# Antibody replacements against the exodeoxyribonuclease 7 small subunit

A lone arginine stands among glutamates on the helical face of this target, the small subunit of bacterial exodeoxyribonuclease 7. The binder is an antibody Fv. All structures and binding outcomes here are computed, and none is measured.

Target sequence: MTTKKKLTFEQALSRLEEIVSQLESGEISLEESLKSFEEGKQLVKLCLTKLEEAEKKIQKLEAKPDGSFELTTDEA

Starting design: VH: QVQLQQPGAELVKPGASVKVSCKASGYNFNDLRMYWVKQRPGQGLEWIGRIFVEKGEINYNQKFKGKATLTVDKSSSTAYMQLSSLTSEDSAVYYCAIRKFEPFTEFYYWGQGTSVTVSS VL: DIVMTQSQKFMSTSVGDRVSVTCKASQNVGYLLAWYQQKPGQSPKALIYSTFFRASGVPDRFTGSGSGTDFTLTISNVQSEDLAEYFCQQRKETPRTFGAGTKLELK

This is the structural model for those sequences.
């Protein structure tokens, strides 16, 4: 889907929450369920990518034993 | 291409019943979730209930149990809402609406509304 | 039932302004929140779903925000055709309750 890279983490999560709600209620058709599952997979991947980006930023601020932070080299 | 056709107006007497129709076209009727909403003049919107055509599952707002009955006729692609024991409080515009899922979007279509007037 | 509260029944604005319509839920609804626009004599039209996403054909001057219990519809660069009534709706549980609405008026 050409739009998944433009979504924020919160936007992706909100759409995923909507999809999960519809799937759990059982109120969508089989065809709609398949389409929603495919969108859900793309949204999960997007969310994981955003979390990885956040994790890399946190790893740049690693705590030393004395409680201070040390910047580390970002991995590509 | 999805169209919802409702009668424009219904004039009914207190104590009677009315059955408001909502004919759907332009989509597979069995795949629809049909919603009904009440709006009185100067009032907000009240969710009445939903019927999922494929499974025949109905969820009612408890406020409307005993007042509204939702049914469908798959052969005519028509949903119905029957209102019973009509009073002046039931005078309102009643909308049918449907929801259709598409990836990364949502389609939500409303009928034009049926104005139910309860008068003696 | 989840009660949806729109604390302002009326809001005054001018063309070109930025206005925010608020909506509070009595319980956490996550992101399962929609907004509708209704002009006089017309049926409601979907504006926003899943808190953030514009329905098809909705101009980008309409944006939604919030989560949990507090939600906002923001209209930037208000146009005369935006003078309407706005309703929020929670979609977390049945009944899918609406707020009482907020009418946007000219000063």
């Amino acid at each position: 889907m050409t739009t998944k890279k433009k979504l924020t983490f919160e936007q992706a999560l909100s759409r995923l929450e909507e999809i999960v709600s519809q799937l759990e209620s059982g109120e969508i058709s089989l065809e709609e369920s398949l389409k929603s599952f495919e969108e859900g997979k793309q949204l999960v991947k997007l969310c994981l990518t955003k979390l990885e980006e956040a994790e890399k930023k946190i790893q740049k601020l690693e705590a030393k034993p004395d409680g201070s932070f040390e910047l580390t080299t970002d991995e590509a | 291409q999805v169209q919802l056709q409702q009668p424009g107006a219904e004039l009914v007497k207190p104590g009677a019943s009315v059955k408001v129709s909502c004919k759907a076209s332009g989509y597979n009727f069995n795949d629809l979730r049909m919603y009904w909403v009440k709006q009185r003049p100067g009032q907000g919107l009240e969710w009445i209930g939903r019927i999922f055509v494929e499974k025949g599952e109905i969820n009612y707002n408890q406020k409307f149990k005993g007042k509204a009955t939702l049914t469908v006729d798959k052969s005519s692609s028509t949903a119905y809402m029957q209102l019973s024991s009509l009073t002046s409080e039931d005078s309102a515009v009643y909308y049918c609406a449907i929801r259709k899922f598409e990836p990364f979007t949502e389609f939500y279509y409303w009928g034009q509304g049926t104005s139910v007037t309860v008068s003696s | 039932d989840i009660v949806m509260t729109q604390s302002q029944k009326f809001m005054s604005t001018s063309v070109g302004d930025r206005v925010s319509v608020t909506c509070k839920a009595s319980q956490n609804v996550g992101y399962l929140l929609a907004w509708y626009q209704q002009k006089p004599g017309q049926s409601p039209k979907a504006l926003i779903y899943s808190t953030f996403f514009r329905a098809s054909g909705v101009p980008d001057r309409f944006t939604g925000s919030g989560s949990g219990t507090d939600f906002t519809l923001t209209i930037s660069n208000v146009q005369s055709e935006d003078l309407a009534e706005y309703f929020c709706q929670q979609r977390k549980e049945t009944p899918r309750t609406f707020g009482a609405g907020t009418k946007l008026e000219l000063k």

The prefixes H: and L: mark the antibody's heavy and light chains, and unprefixed residues, such as that arginine, Arg15, belong to the target. Numbering is sequential along each chain. Each trial modifies, and is compared with, the working design, the best so far.

## L:Y31R

L:Tyr31, in CDR-L1, packs against Leu13 and Ser14 and makes a backbone hydrogen bond to Glu17. Arginine here is predicted to diminish binding, and is dropped. The variant cannot be placed reliably, but nearby glutamates apparently do not compensate for losing the ring.

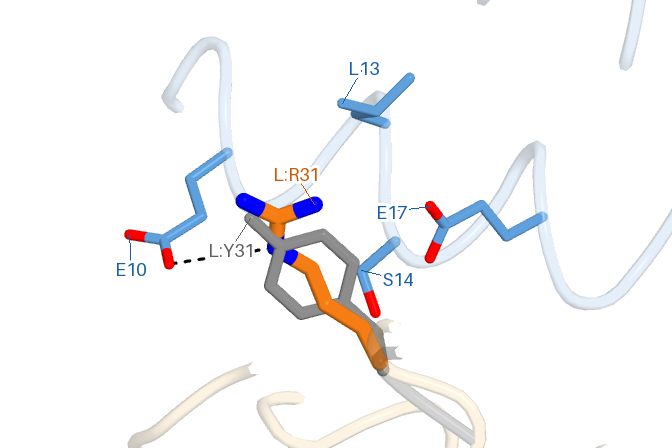
L:Y31R beside Leu13, Ser14 and Glu17, with the old side chain gray, the new one orange and the target's residues blue. In every panel, a dashed line is a polar contact in that particular model; a bond that most other predictions lack is treated as absent in the text.

## H:Y27S

H:Tyr27, in CDR-H1, only grazes Glu32. Serine leaves predicted binding about level and is not kept. It makes no lasting contact, which suggests that the ring contributes little.

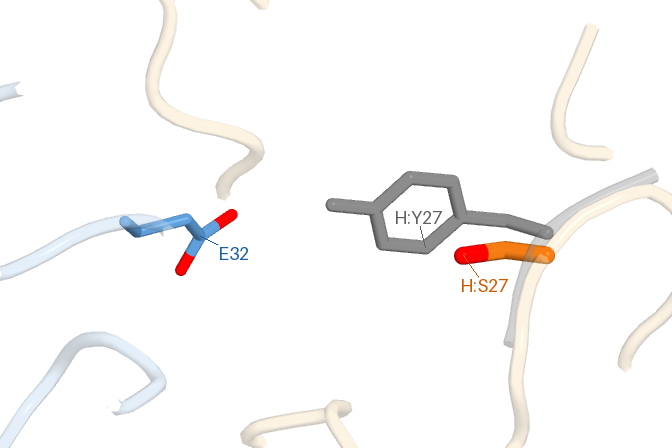
H:Y27S near Glu32.

## L:L32Y

L:Leu32 rests on Glu17, Glu18 and Ser21. Tyrosine is predicted to diminish binding sharply, so leucine stays. No dependable pose emerges; the ring may be too bulky for this spot.

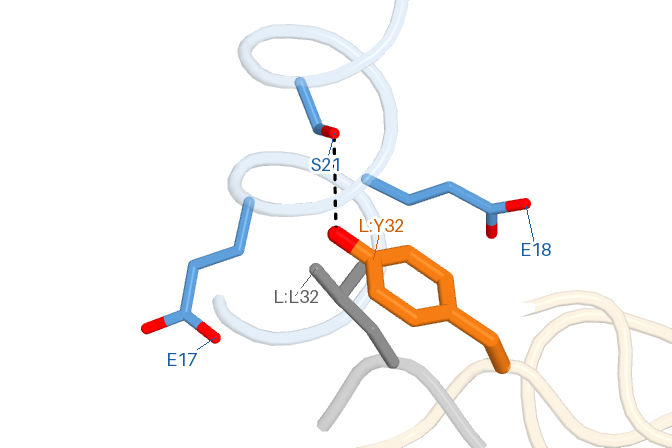
L:L32Y with Glu17, Glu18 and Ser21.

## L:L32G

This trial removes the same leucine's side chain from Glu17, Glu18 and Ser21. Glycine is also predicted to diminish binding, and is discarded. The pose is again uncertain, but the two results suggest that the position needs a medium-sized side chain.

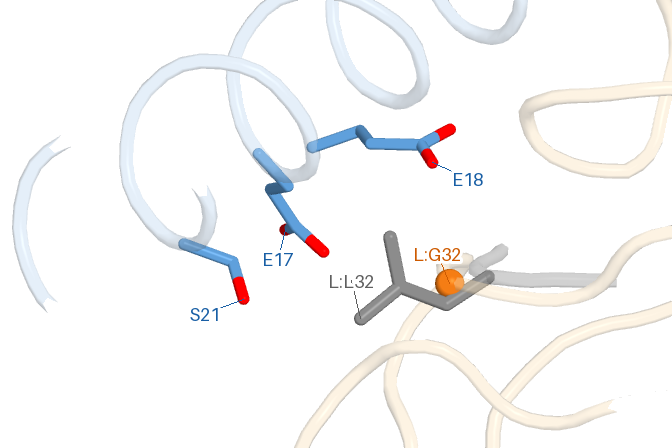
L:L32G with Glu17, Glu18 and Ser21.

## H:F104W

H:Phe104, in CDR-H3, packs on Met1, Glu39, Gln42 and Leu43, with a backbone hydrogen bond to Glu39. Tryptophan is predicted to boost binding and enters the working design. It touches Lys4 in place of Met1 and retains the other contacts, while L:Tyr49 leaves Arg15. The larger ring probably covers more of this patch.

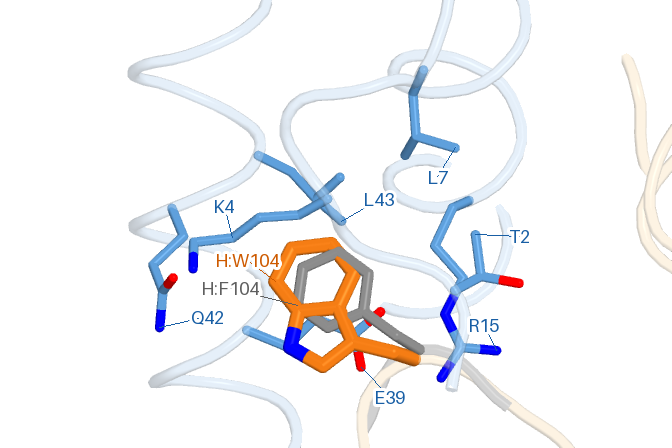
H:F104W with Lys4, Glu39, Gln42 and Leu43.

## H:E106Q

H:Glu106 lies near the like-charged Glu18. With glutamine, predicted binding holds steady, and the working design is unchanged. The amide removes the repulsion and hydrogen-bonds to Arg15, while H:Phe101 trades Lys35 for Gln22. These contacts do not explain the lack of gain.

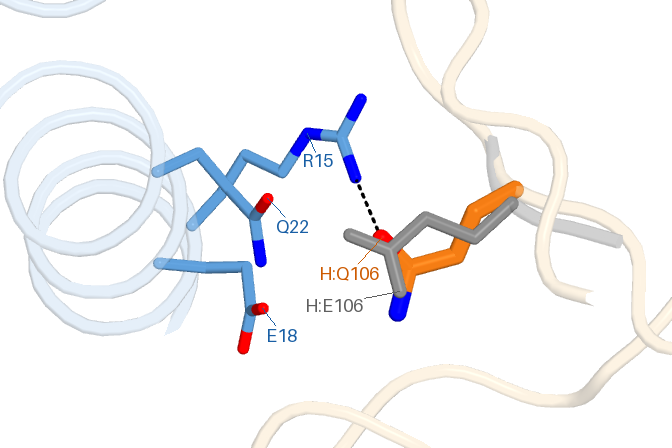
H:E106Q with Arg15, Glu18 and Gln22.

## H:T105W and L:F52E

H:Thr105 makes a backbone hydrogen bond to Arg15, and L:Phe52, in CDR-L2, lies on Glu10, Gln11 and Ser14. Together the replacements are predicted to diminish binding greatly, and neither is kept. No reliable pose results. Tryptophan could crowd the loop, or glutamate could repel Glu10; the trial cannot separate the two.

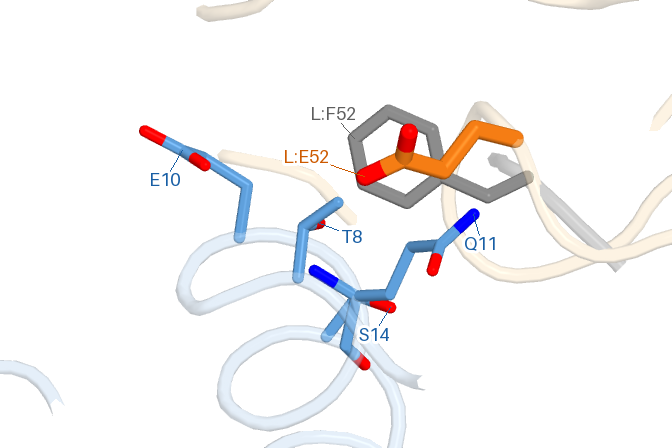
L:F52E, laid onto the earlier design's pose, with Glu10, Gln11 and Ser14.

## H:R99Y

H:Arg99, in CDR-H3, forms a salt bridge with Glu18 and packs on Gln22. The prediction for tyrosine is a boost in binding, and it is carried forward. It both packs on and hydrogen-bonds to Gln22, which H:Arg33 and H:Phe101 now also engage while giving up some other contacts. A close fit around this glutamine may be worth more than the salt bridge.

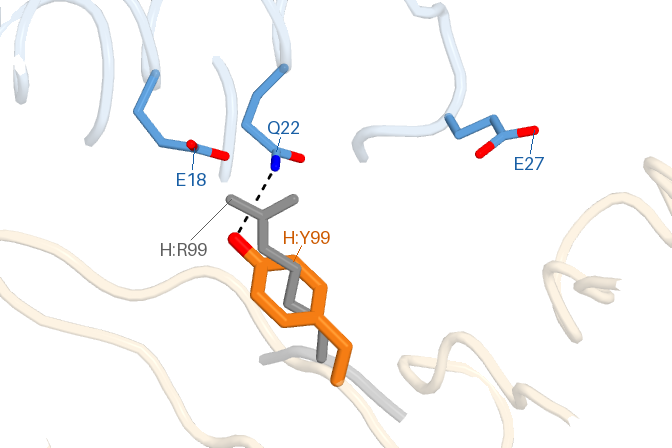
H:R99Y with Glu18, Gln22 and Glu27.

## L:S50K

L:Ser50, in CDR-L2, makes a backbone hydrogen bond with Ser14. A steep fall in binding is predicted for lysine, so serine remains. The variant has no trustworthy pose. Lysine may be too long to sit against the helix, or too close to Arg15's positive charge.

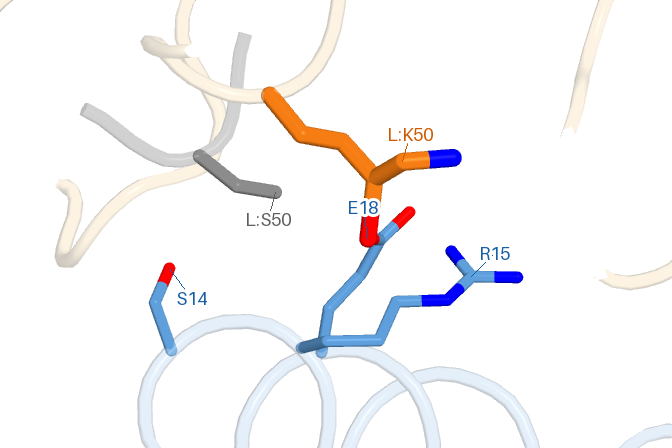
L:S50K with Ser14, Arg15 and Glu18.

## H:F52L and L:Y31P

H:Phe52, in CDR-H2, packs on Glu27, while L:Tyr31 holds Leu13, Ser14 and Glu17. The pair is predicted to diminish binding severely and is set aside. Leucine still touches Glu27. Proline packs on Ser14 and Glu17 but loses Leu13 and the backbone hydrogen bond, and neighboring L:Leu32 leaves Glu17. Proline is a plausible cause, though neither replacement is tested alone.

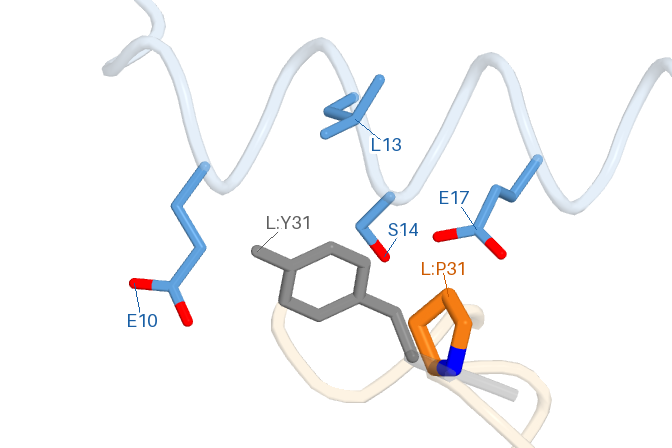
L:Y31P with Leu13, Ser14 and Glu17.

## L:F52H

L:Phe52 covers Glu10, Gln11 and Ser14. Histidine is predicted to diminish binding and is not adopted. It still packs on Glu10 and Gln11, but meets Ser14 through a hydrogen bond instead. That bond probably does not repay the loss of a broader, nonpolar ring.

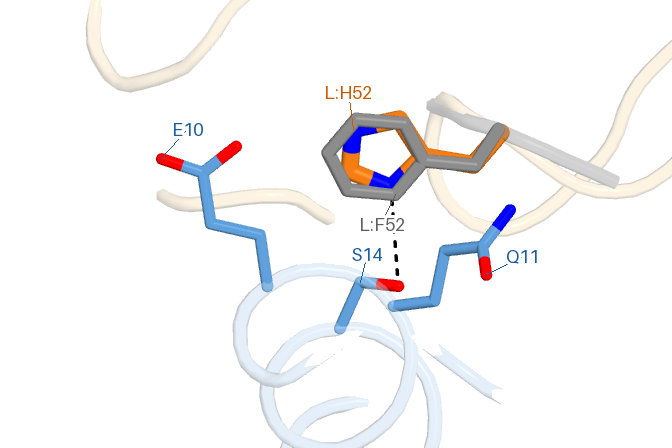
L:F52H with Glu10, Gln11 and Ser14.

## H:E57K and H:F101Y

H:Glu57, in CDR-H2, sits near the like-charged Glu27. H:Phe101, in CDR-H3, packs on Arg15, Ile19, Gln22 and Ser36. These replacements are predicted to boost binding, and both join the working design.

Lysine removes the repulsion and hydrogen-bonds to the backbone of Ser25, although H:Arg50 loses its salt bridge with Glu27. Tyrosine lies on Glu32, Lys35 and Ser36, hydrogen-bonding to Glu39 and the backbone of Lys35. Either set of new bonds could account for the gain.

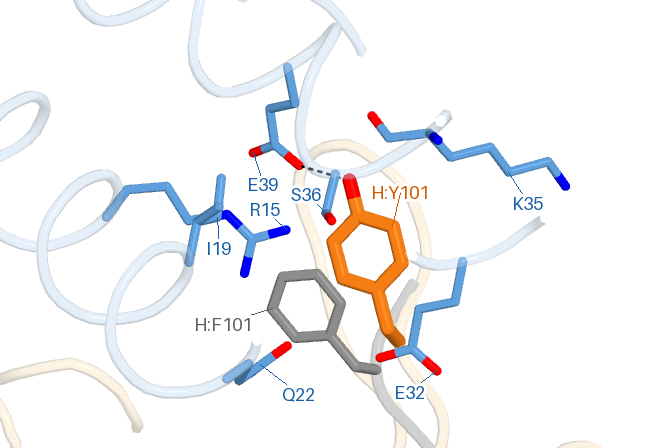
H:F101Y with Arg15, Glu32, Lys35, Ser36 and Glu39.

## H:F52I

H:Phe52 now rests on Ser25, Glu27 and Ile28. Isoleucine makes little difference to predicted binding, and phenylalanine stays. The smaller side chain only brushes Gly26 and Glu27, but H:Arg33 and H:Arg50 gain contact with Glu27, perhaps compensating.

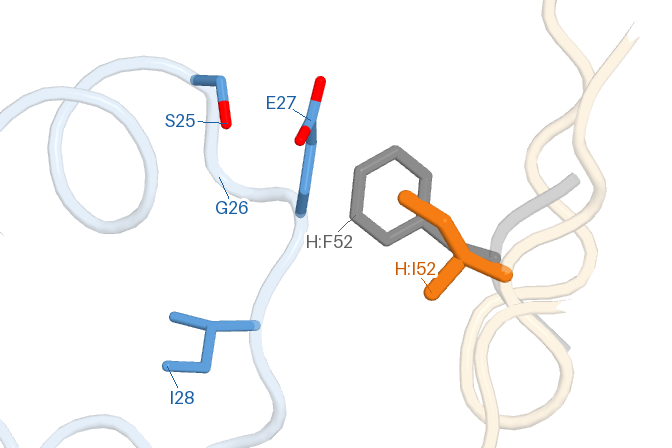
H:F52I with Ser25, Gly26, Glu27 and Ile28.

## H:D31E

H:Asp31, in CDR-H1, has no stable contact with the target. Predicted binding is much the same with glutamate, which is not retained. It comes near the like-charged Glu31, apparently at little cost.

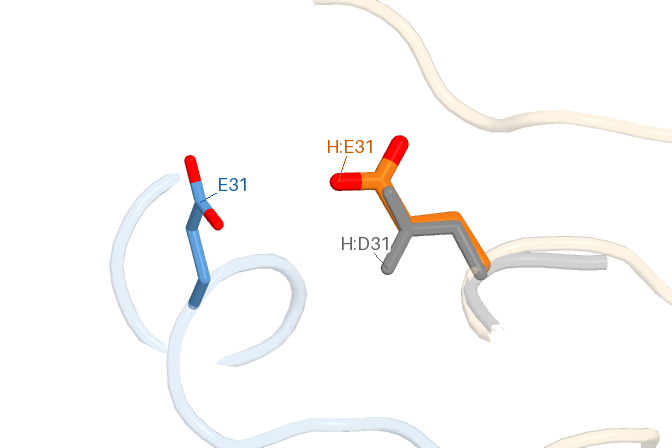
H:D31E near Glu31.

## L:T94I

L:Thr94, in CDR-L3, makes no persistent target contact. Isoleucine is predicted to leave binding essentially unchanged and is left out. It too stays clear of the target, which likely explains the result.

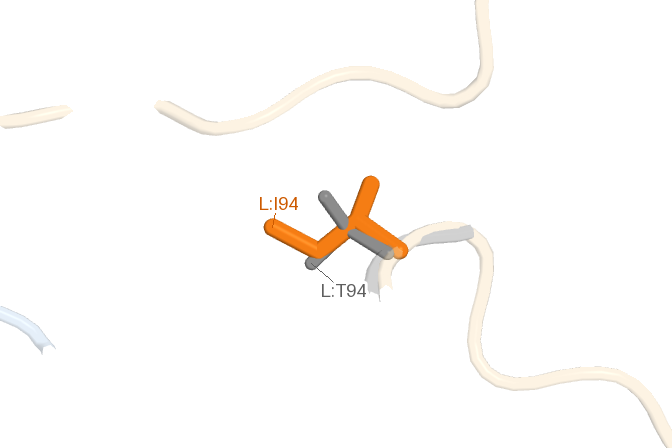
L:T94I, with no target residue close enough to draw.

## The resulting design

The best design carries H:E57K, H:R99Y, H:F101Y and H:F104W. It is predicted to bind far better than the start, and its interface is modelled with moderate confidence.

Final design: VH: QVQLQQPGAELVKPGASVKVSCKASGYNFNDLRMYWVKQRPGQGLEWIGRIFVEKGKINYNQKFKGKATLTVDKSSSTAYMQLSSLTSEDSAVYYCAIYKYEPWTEFYYWGQGTSVTVSS VL: DIVMTQSQKFMSTSVGDRVSVTCKASQNVGYLLAWYQQKPGQSPKALIYSTFFRASGVPDRFTGSGSGTDFTLTISNVQSEDLAEYFCQQRKETPRTFGAGTKLELK

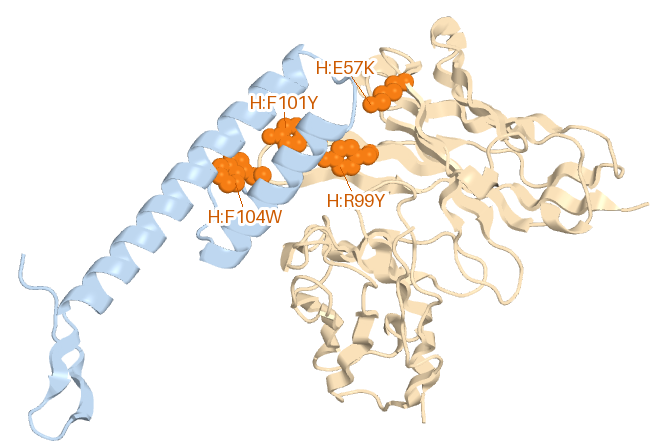
The final complex, with the target pale blue, the binder pale orange and side chains that differ from the start as orange spheres.

## What this target wants

The predictions favor aromatic side chains in CDR-H3 that combine packing with hydrogen bonding: H:Trp104 over Lys4, Glu39, Gln42 and Leu43, and H:Tyr99 against Gln22. They also favor H:Tyr101 near Lys35 and Glu39 together with H:Lys57 at Ser25, though only as a pair. H:Glu102 and H:Thr105 hold Arg15 through backbone hydrogen bonds.

Along the helix from Glu10 to Glu18, the predictions favor the original light-chain fit: aromatic L:Tyr31, medium-sized L:Leu32, small L:Ser50 and nonpolar L:Phe52, with the untested L:Phe53 covering Leu7, Gln11 and Arg15. They argue against resizing L:Leu32 drastically or putting a polar ring at L:Phe52. Charge alone is a poor guide on this acidic surface, since arginine in place of L:Tyr31 and lysine in place of L:Ser50 both diminish predicted binding, and neutralizing H:Glu106 brings no clear gain.